# Shaping a minibinder for a Bacteroidota phosphoribosylpyrophosphate synthetase

Our target was phosphoribosylpyrophosphate synthetase from Bacteroidota, possibly a single domain of it. Its site combined a charged helix near the start of the chain with neighboring strands and loops, where valines lay among polar residues.

Target sequence: MSNEYAKNERDNIEKYQAKGYTSNFSVVDGKLVDVEEKTKYTPQQVFVVEEHRYEGMSNPSDMSILYVIKTEDNNKGTALIGYGPTGNLNAAEFFKDIPKENYNN

Starting binder, 90 residues: SPLGMTYRAVLDSVEHVEGDTYKVHLVVYAEDRRGNVREQHWHFFLNARTDRIVGIQASGVKSPEEYAEAAEAVREKAKEVARALRELRR

Here is the predicted structure of the unmutated complex.
């Protein structure tokens, strides 16, 4: 039961990796960061191709969102952002600041 | 470390997902030269057979440089967790 939520989350990450979205992004200090290459992006440089939302089983506020991302310099990857008590609450501001025209591309 | 930080990763929880895949929560205690300690929270999917990690979520990290330093400790701890999970098989 509880494993089905986590299975879907993991499966979607792997699905997009197989489609070439292999970079791992995180939001740190107000920037989207490719954690392997240490490249930093402002909201204006980021395109959100898809979003997938996952609710927490025990507490809905333990939500996470998988962002499927392409950058201006054609860096493709995913960012999994948790918004629960131990999550990255500051990431919401970053994604809110992404230009509306950069969503769904 | 160039930042003068030490990082101590502690296993908080492991949830079995399916097959060899587990969802892992680590707490990382990041200590500066003055002894001030901050908590970071790292979540990821771990394949206990291959040591592969996907879906990293990190909070409480103040800079990309700190992320990179802490991630080394996280990866080492994940290998320890994967080894322990393999040893529990039988």
């Amino acid at each position: 039961m509880s494993n089905e939520y986590a299975k879907n989350e993991r499966d979607n990450i792997e699905k997009y990796q197989a489609k070439g979205y292999t970079s791992n992004f995180s939001v740190v200090d107000g920037k989207l960061v490719d954690v392997e290459e240490k490249t930093k992006y402002t909201p204006q440089q980021v395109f959100v191709v898809e979003e997938h939302r996952y609710e927490g089983m025990s507490n809905p506020s333990d939500m996470s969102i998988l962002y499927v991302i392409k950058t201006e310099d054609n860096n493709k990857g995913t960012a999994l952002i948790g918004y629960g008590p131990t999550g990255n609450l500051n990431a919401a501001e970053f994604f809110k600041d992404i230009p509306k025209e950069n969503y769904n591309n | 470390s160039p930042l003068g930080m030490t990082y101590r990763a502690v296993l908080d929880s492991v949830e079995h997902v399916e097959g060899d895949t587990y969802k892992v929560h680590l707490v990382v205690y990041a200590e500066d030269r003055r002894g001030n300690v901050r908590e970071q929270h790292w979540h990821f999917f771990l394949n206990a057979r291959t040591d592969r990690i996907v879906g990293i979520q990190a909070s409480g990290v103040k800079s990309p440089e700190e992320y990179a330093e802490a991630a080394e400790a996280v990866r080492e701890k994940a290998k320890e967790v994967a080894r322990a999970l393999r040893e529990l098989r039988r």

Every structure and effect on binding here was a model's prediction, and none was measured. Each variant was built on the best design so far, the incumbent, and compared with it. Replaced residues always belong to the binder, and the partners they touch to the target.

## Methionine in place of Glu15, phenylalanine in place of Ser59

We began on the binder's strands, where Glu15 grazed target Ser2 and Asn3, while Ser59 hydrogen-bonded to the Thr86 backbone and lay against Gly87 and Asn88. The variant ranked lower. Methionine made only glancing contacts and phenylalanine kept just Asn88, so the lost hydrogen bond may have mattered.

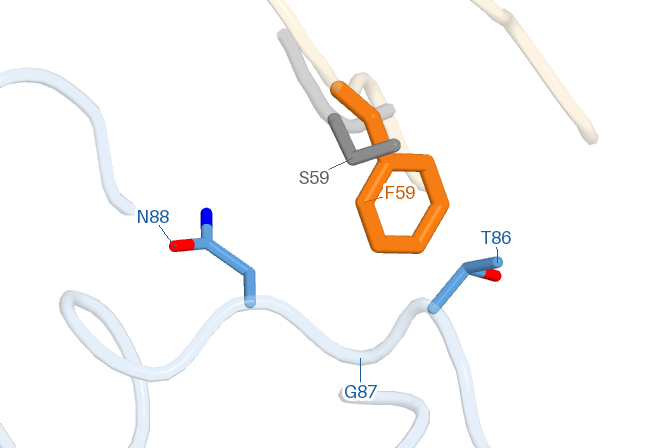
Phenylalanine (orange) in place of Ser59 (gray), with target Thr86, Gly87 and Asn88 (blue). Dashes in these pictures mark polar contacts in a single prediction; the text goes by what most predictions agree on, which may be fewer bonds.

## Aspartate in place of Glu18, proline in place of Val61

Glu18 rested on target Lys7, near the like charge of Asp11, and loop residue Val61 brushed Val28. Predicted binding was essentially unchanged, and the incumbent stayed. Aspartate formed a salt bridge with Arg10 and proline still skimmed Val28, but binder Pro64 left that valine, perhaps offsetting the gain.

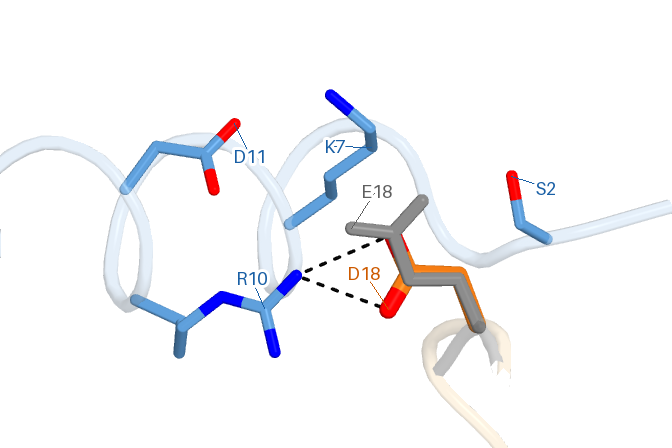
Aspartate in place of Glu18, with target Lys7, Arg10 and Asp11.

## Glutamine in place of Phe45, tyrosine in place of Pro64

Phe45, on the third strand, covered Ala6, Glu9, Arg10 and Ile13 of the target helix. Pro64, on the binder's helix, met Val28, Val33 and Lys40. This variant was predicted to bind far more weakly. It could not be placed reliably, possibly because two nonpolar contacts were disturbed at once.

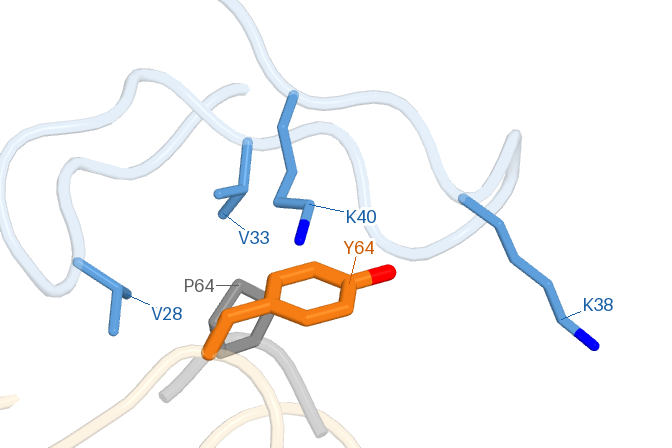
Tyrosine in place of Pro64, with target Val28, Val33 and Lys40.

## Methionine in place of Tyr67, leucine in place of Ala68

Further along the binder's helix, Tyr67 lay over target Ser26, Val28 and Val35, while Ala68 scarcely reached Lys38. The pair ranked far higher and became the incumbent. Methionine kept the tyrosine's partners, leucine reached Val33, Val35 and Lys38, and binder Ile53 gained a backbone hydrogen bond to Asn24. Covering valines beyond alanine's reach probably helped, although neither replacement was tested alone.

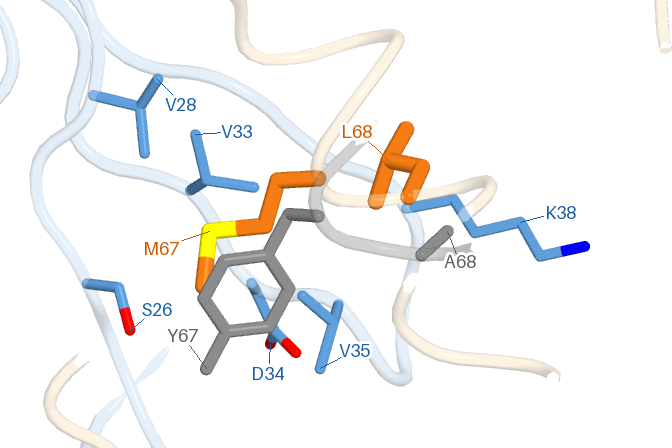
Methionine and leucine in place of Tyr67 and Ala68, with target Val28, Val33, Val35 and Lys38.

## Valine in place of Ile56, proline in place of Leu68

Ile56, in a loop, lightly touched target Phe25, Ser26, Val35 and Leu80, and Leu68 sat on Val33, Val35 and Lys38. These replacements were expected to reduce affinity. Valine found Asn24, but proline held only Lys38. It gave up both target valines and may also have strained the helix.

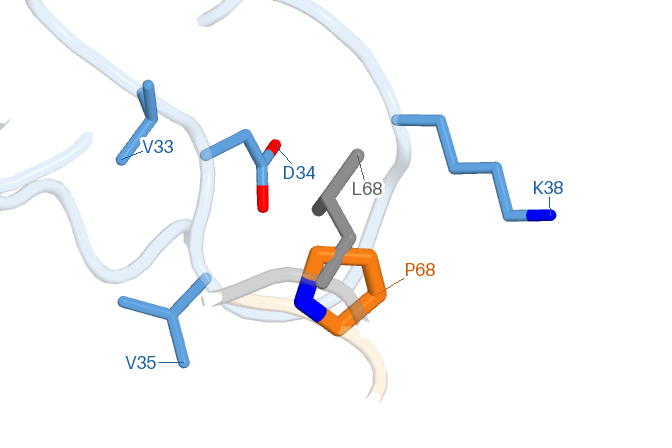
Proline in place of Leu68, with target Val33, Val35 and Lys38.

## Histidine in place of Arg52, glutamine in place of Glu65

Next came two charged residues: Arg52, on the fourth strand, hydrogen-bonded to the target's Thr22 backbone, and helical Glu65 paired with Lys40. The variant ranked far lower. Histidine merely grazed Gln17, glutamine bonded to Lys38, and binder Ile53 lost its bond to Asn24. Arginine's reach, glutamate's charge or both were probably missed.

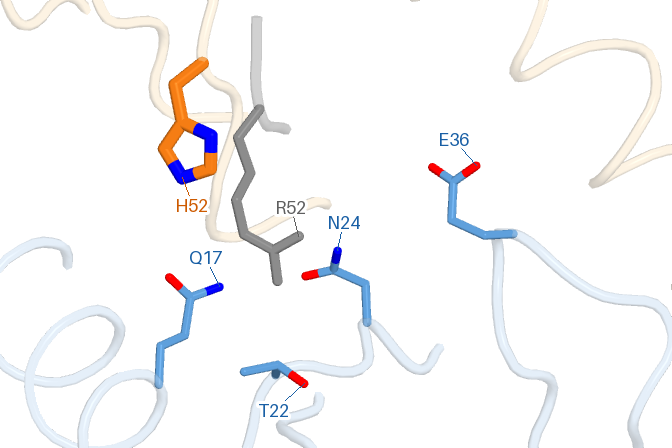
Histidine in place of Arg52, with target Gln17, Thr22 and Asn24.

## Serine in place of Thr21, tyrosine in place of Val54

Thr21, on the second strand, hydrogen-bonded to target Arg10, while Val54, on the fourth, touched Ile13 and Asn24. The variant was predicted to bind more tightly, and both replacements were kept. Serine preserved threonine's contacts, while tyrosine stretched across Arg10, Ile13 and Glu14, hydrogen-bonding to the last. That broader coverage of the helix offered a plausible explanation, though serine may have contributed.

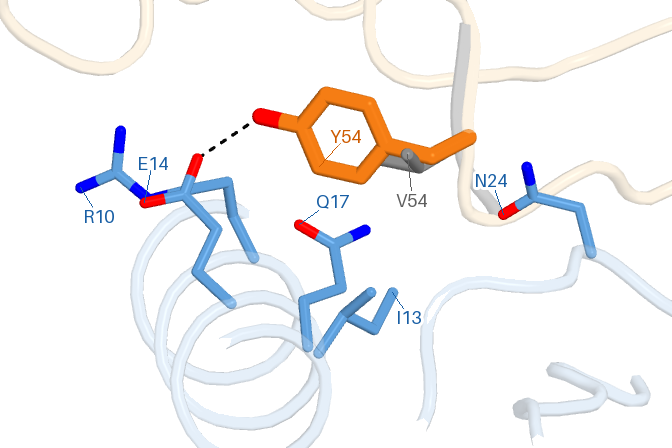
Tyrosine in place of Val54, with target Arg10, Ile13 and Glu14.

## Histidine in place of Lys62, lysine in place of Leu68

Lys62 skimmed target Val28 and Asp29 from a loop, and Leu68 covered Val33, Val35 and Lys38. Weaker binding was predicted. Histidine remained peripheral, and the new lysine touched only Lys38. A positive charge presumably suited neither the valines nor the target's own lysine.

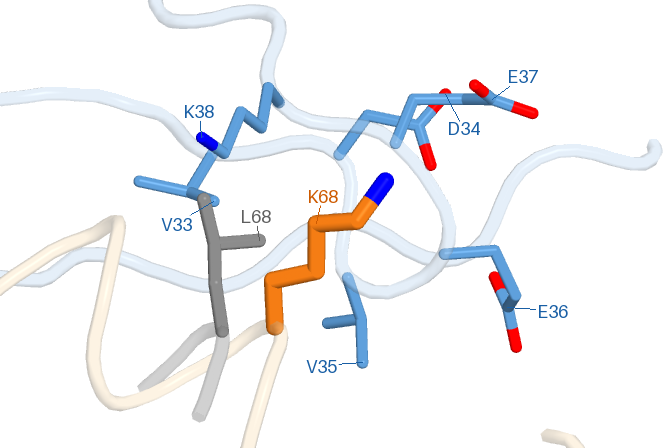
Lysine in place of Leu68, with target Val33, Val35 and Lys38.

## Arginine in place of Phe45, methionine in place of Gln57

Back on the strands, Phe45 lay across target Ala6, Glu9, Arg10 and Ile13, while Gln57 touched Leu80 and bonded to the Gly82 backbone. This pair ranked lower. Arginine paired with Glu9 and reached Leu80, and methionine met Gly82 without a hydrogen bond. The new salt bridge apparently could not repay the lost ring packing and backbone bond.

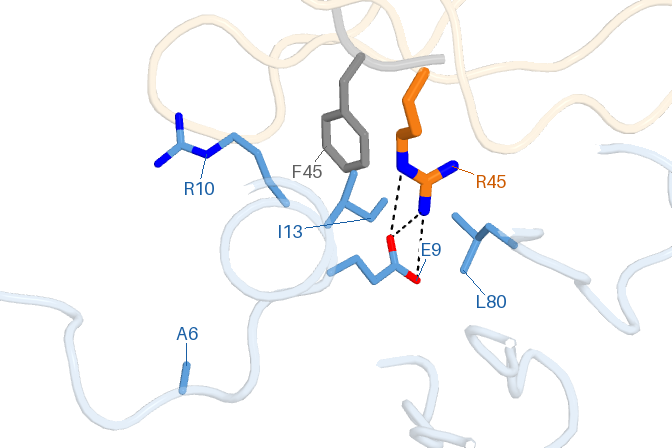
Arginine in place of Phe45, with target Glu9, Ile13 and Leu80.

## Tryptophan in place of Glu18, asparagine in place of Tyr54

By now Glu18 formed salt bridges with target Lys7 and Arg10, and Tyr54 spanned Arg10, Ile13 and Glu14. The changes were expected to reduce affinity. Tryptophan only leaned on Lys7, and asparagine only on Ile13. Either the missing charge pairs or the smaller nonpolar surface at position 54 could have been responsible.

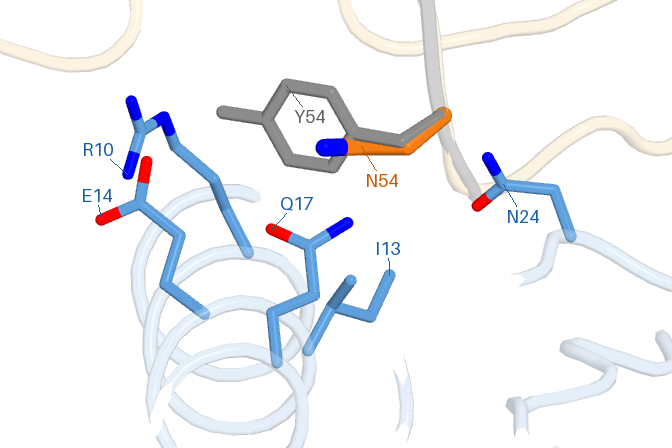
Asparagine in place of Tyr54, with target Arg10, Ile13 and Glu14.

## Glutamine in place of both Tyr54 and Ala71

Tyr54 contacted target Arg10, Ile13 and Glu14, while helical Ala71 sat against Val35. The variant ranked far below the incumbent. Gln54 retained only Ile13, and Gln71 added a bond to the Val35 backbone. Putting polar amides against two hydrophobic residues may have outweighed that bond.

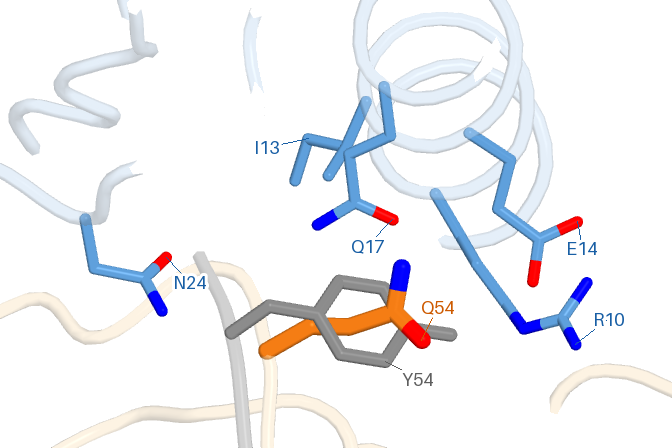
Glutamine in place of Tyr54, with target Arg10, Ile13 and Glu14.

## Methionine in place of Glu15, tyrosine in place of Met67

Glu15 touched target Asn3, and Met67 rested on Ser26, Val28 and Val35. Tighter binding was predicted, making this the new incumbent. Met15 contacted Ser2 as well as Asn3. The restored tyrosine kept methionine's partners and added Val33 and a hydrogen bond to Ser26, neither of which it had at the start. Perhaps it sat differently beside binder Leu68, but the credit belonged to the pair.

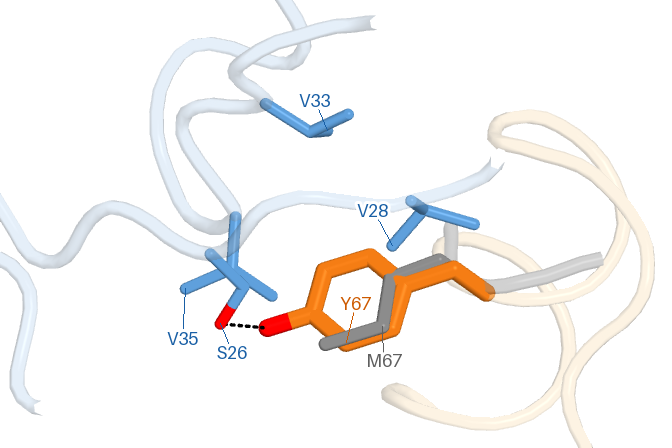
Tyrosine in place of Met67, with target Ser26, Val28, Val33 and Val35.

## Tyrosine in place of Phe45, isoleucine in place of Tyr54

Both residues faced the target helix, Phe45 at Ala6, Glu9, Arg10 and Ile13, and Tyr54 at Arg10, Ile13 and Glu14. The ranking hardly moved, so neither replacement was kept. Tyr45 preserved the packing and added hydrogen bonds to Glu9 and the Ala6 backbone, while isoleucine held only Ile13 and binder Lys23 lost its salt bridge to Glu9. Gains and losses may have balanced.

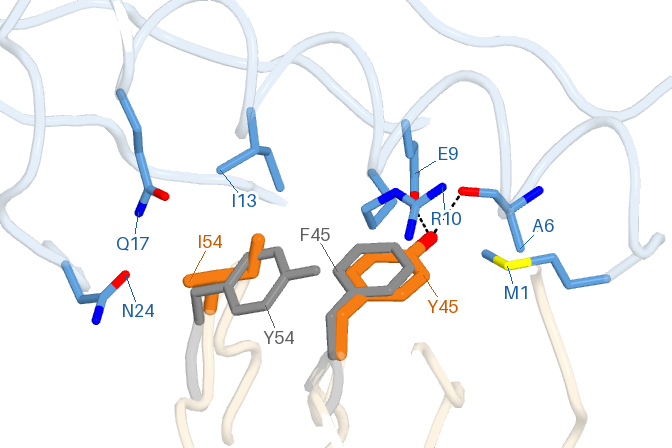
Tyrosine and isoleucine in place of Phe45 and Tyr54, with target Ala6, Glu9, Arg10 and Ile13.

## Arginine in place of Pro64, glutamine in place of Leu68

Pro64 now nestled against target Lys31, Val33 and Lys40, and Leu68 against Val33, Val35 and Lys38. A large drop in affinity was expected, and no dependable bound arrangement emerged. Plausibly, the lysines repelled arginine while glutamine served the valines poorly.

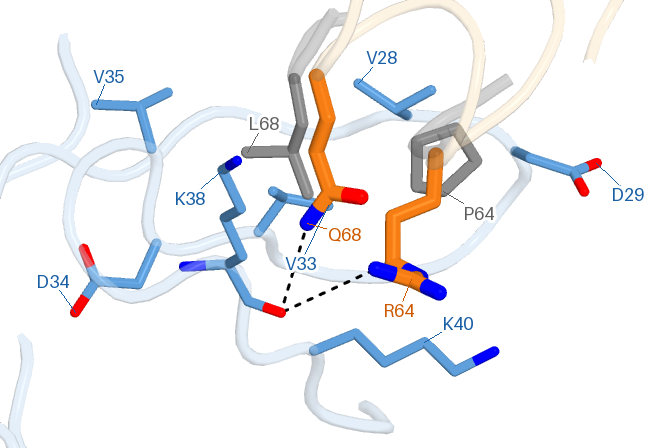
Arginine and glutamine in place of Pro64 and Leu68, with target Val33, Val35, Lys38 and Lys40.

## Leucine in place of Ser21, glutamate in place of Tyr67

Ser21 hydrogen-bonded to target Arg10, while Tyr67 bonded to Ser26 and covered Val28, Val33 and Val35. This variant was predicted to bind much more weakly. Its position was too uncertain to read contacts from, but a charge among valines would likely be costly, and leucine had no hydroxyl to offer Arg10.

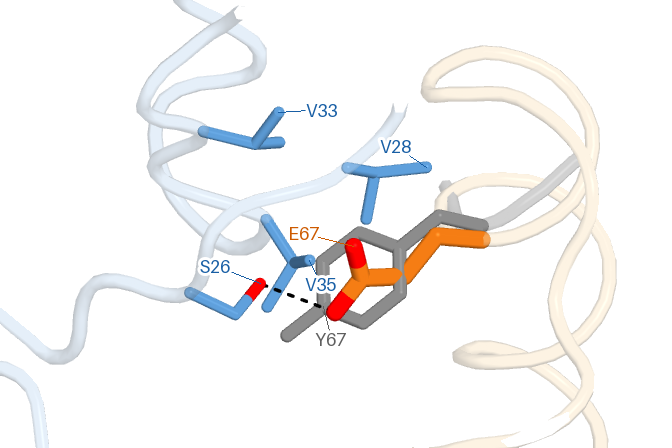
Glutamate in place of Tyr67, with target Ser26, Val28, Val33 and Val35.

## Leucine in place of Tyr54, methionine in place of Glu65

Tyr54 lay along target Arg10, Ile13 and Glu14, and Glu65 paired with Lys40. The result ranked far lower. Leucine kept Ile13 and Glu14 without the hydrogen bond, methionine found no lasting partner, and binder Arg52 lost its bonds to Gln17 and Thr22. Both variants lacking Glu65 had now fallen steeply, suggesting that its salt bridge mattered, though neither isolated it.

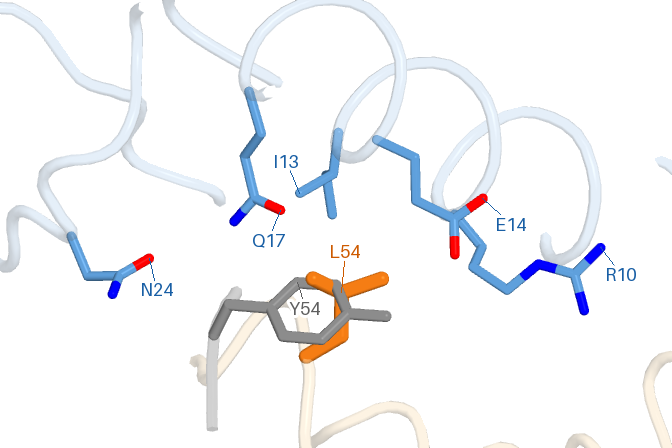
Leucine in place of Tyr54, with target Arg10, Ile13 and Glu14.

## Glutamine in place of both Leu68 and Arg75

On the binder's helix, Leu68 covered target Val33, Val35 and Lys38, and Arg75 bonded to the Val35 backbone. The replacements were expected to reduce affinity. Gln68 kept Lys38 and bonded to the Thr39 backbone, while Gln75 only brushed Val35 and Glu36. Uncovering the valines again seemed a likely cost, along with losing arginine's bond.

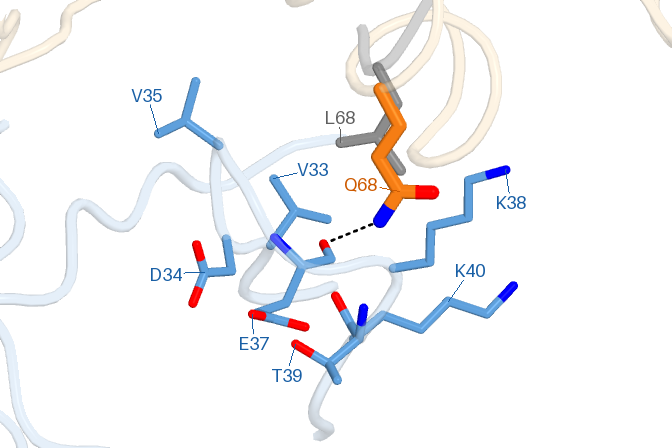
Glutamine in place of Leu68, with target Val33, Val35, Lys38 and Thr39.

## Tyrosine in place of Phe45, phenylalanine in place of Leu68

Phe45 sat on target Ala6, Glu9, Arg10 and Ile13, and Leu68 on Val33, Val35 and Lys38. The variant ranked about level with the incumbent, which stayed. Tyrosine again added bonds to Ala6 and Glu9, and Phe68 touched Val33, Lys38 and Lys40. Both apparently preserved enough nonpolar packing.

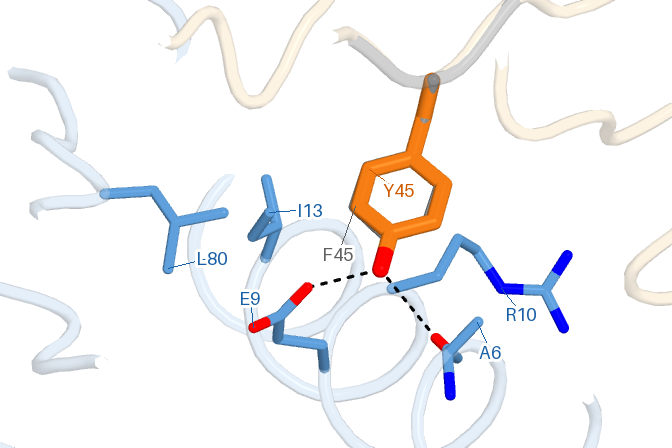
Tyrosine in place of Phe45, with target Ala6, Glu9, Arg10 and Ile13.

## The replacements carried forward: Met15, Ser21, Tyr54 and Leu68

The best design carried these four replacements, with position 67 back at tyrosine. It ranked far higher than the start, and its interface was predicted with confidence.

Final sequence: SPLGMTYRAVLDSVMHVEGDSYKVHLVVYAEDRRGNVREQHWHFFLNARTDRIYGIQASGVKSPEEYLEAAEAVREKAKEVARALRELRR

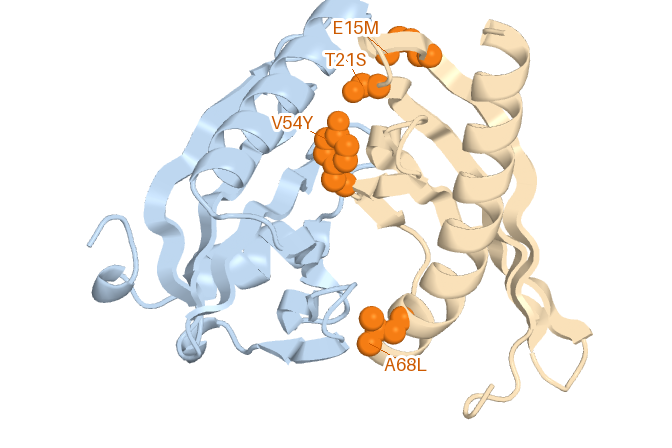
The final complex, with the target pale blue, the binder pale orange and side chains that differ from the start as orange spheres.

So what did this target want? Because replacements came in pairs, the preferences at single positions remained inferences. Over the target's Val28, Val33 and Val35, the predictions favored a nonpolar face on the binder's helix: proline at 64, tyrosine or perhaps methionine at 67, and leucine or phenylalanine at 68. Against the target helix around Ile13, they favored an aromatic ring at binder position 45 and tyrosine at 54, with isoleucine tolerated there alongside Tyr45.

Around those patches, the predictions favored keeping the binder's polar links: Glu65 to Lys40, Glu18 to Lys7 and Arg10, Arg52 to Gln17 and Thr22, Gln57 to Gly82, and a small hydroxyl-bearing residue at 21 to Arg10. They argued against proline, lysine or glutamine at 68, glutamate at 67, bulky residues at 64, amides at 54, and giving up either the ring at 45 or the negative charge at 65.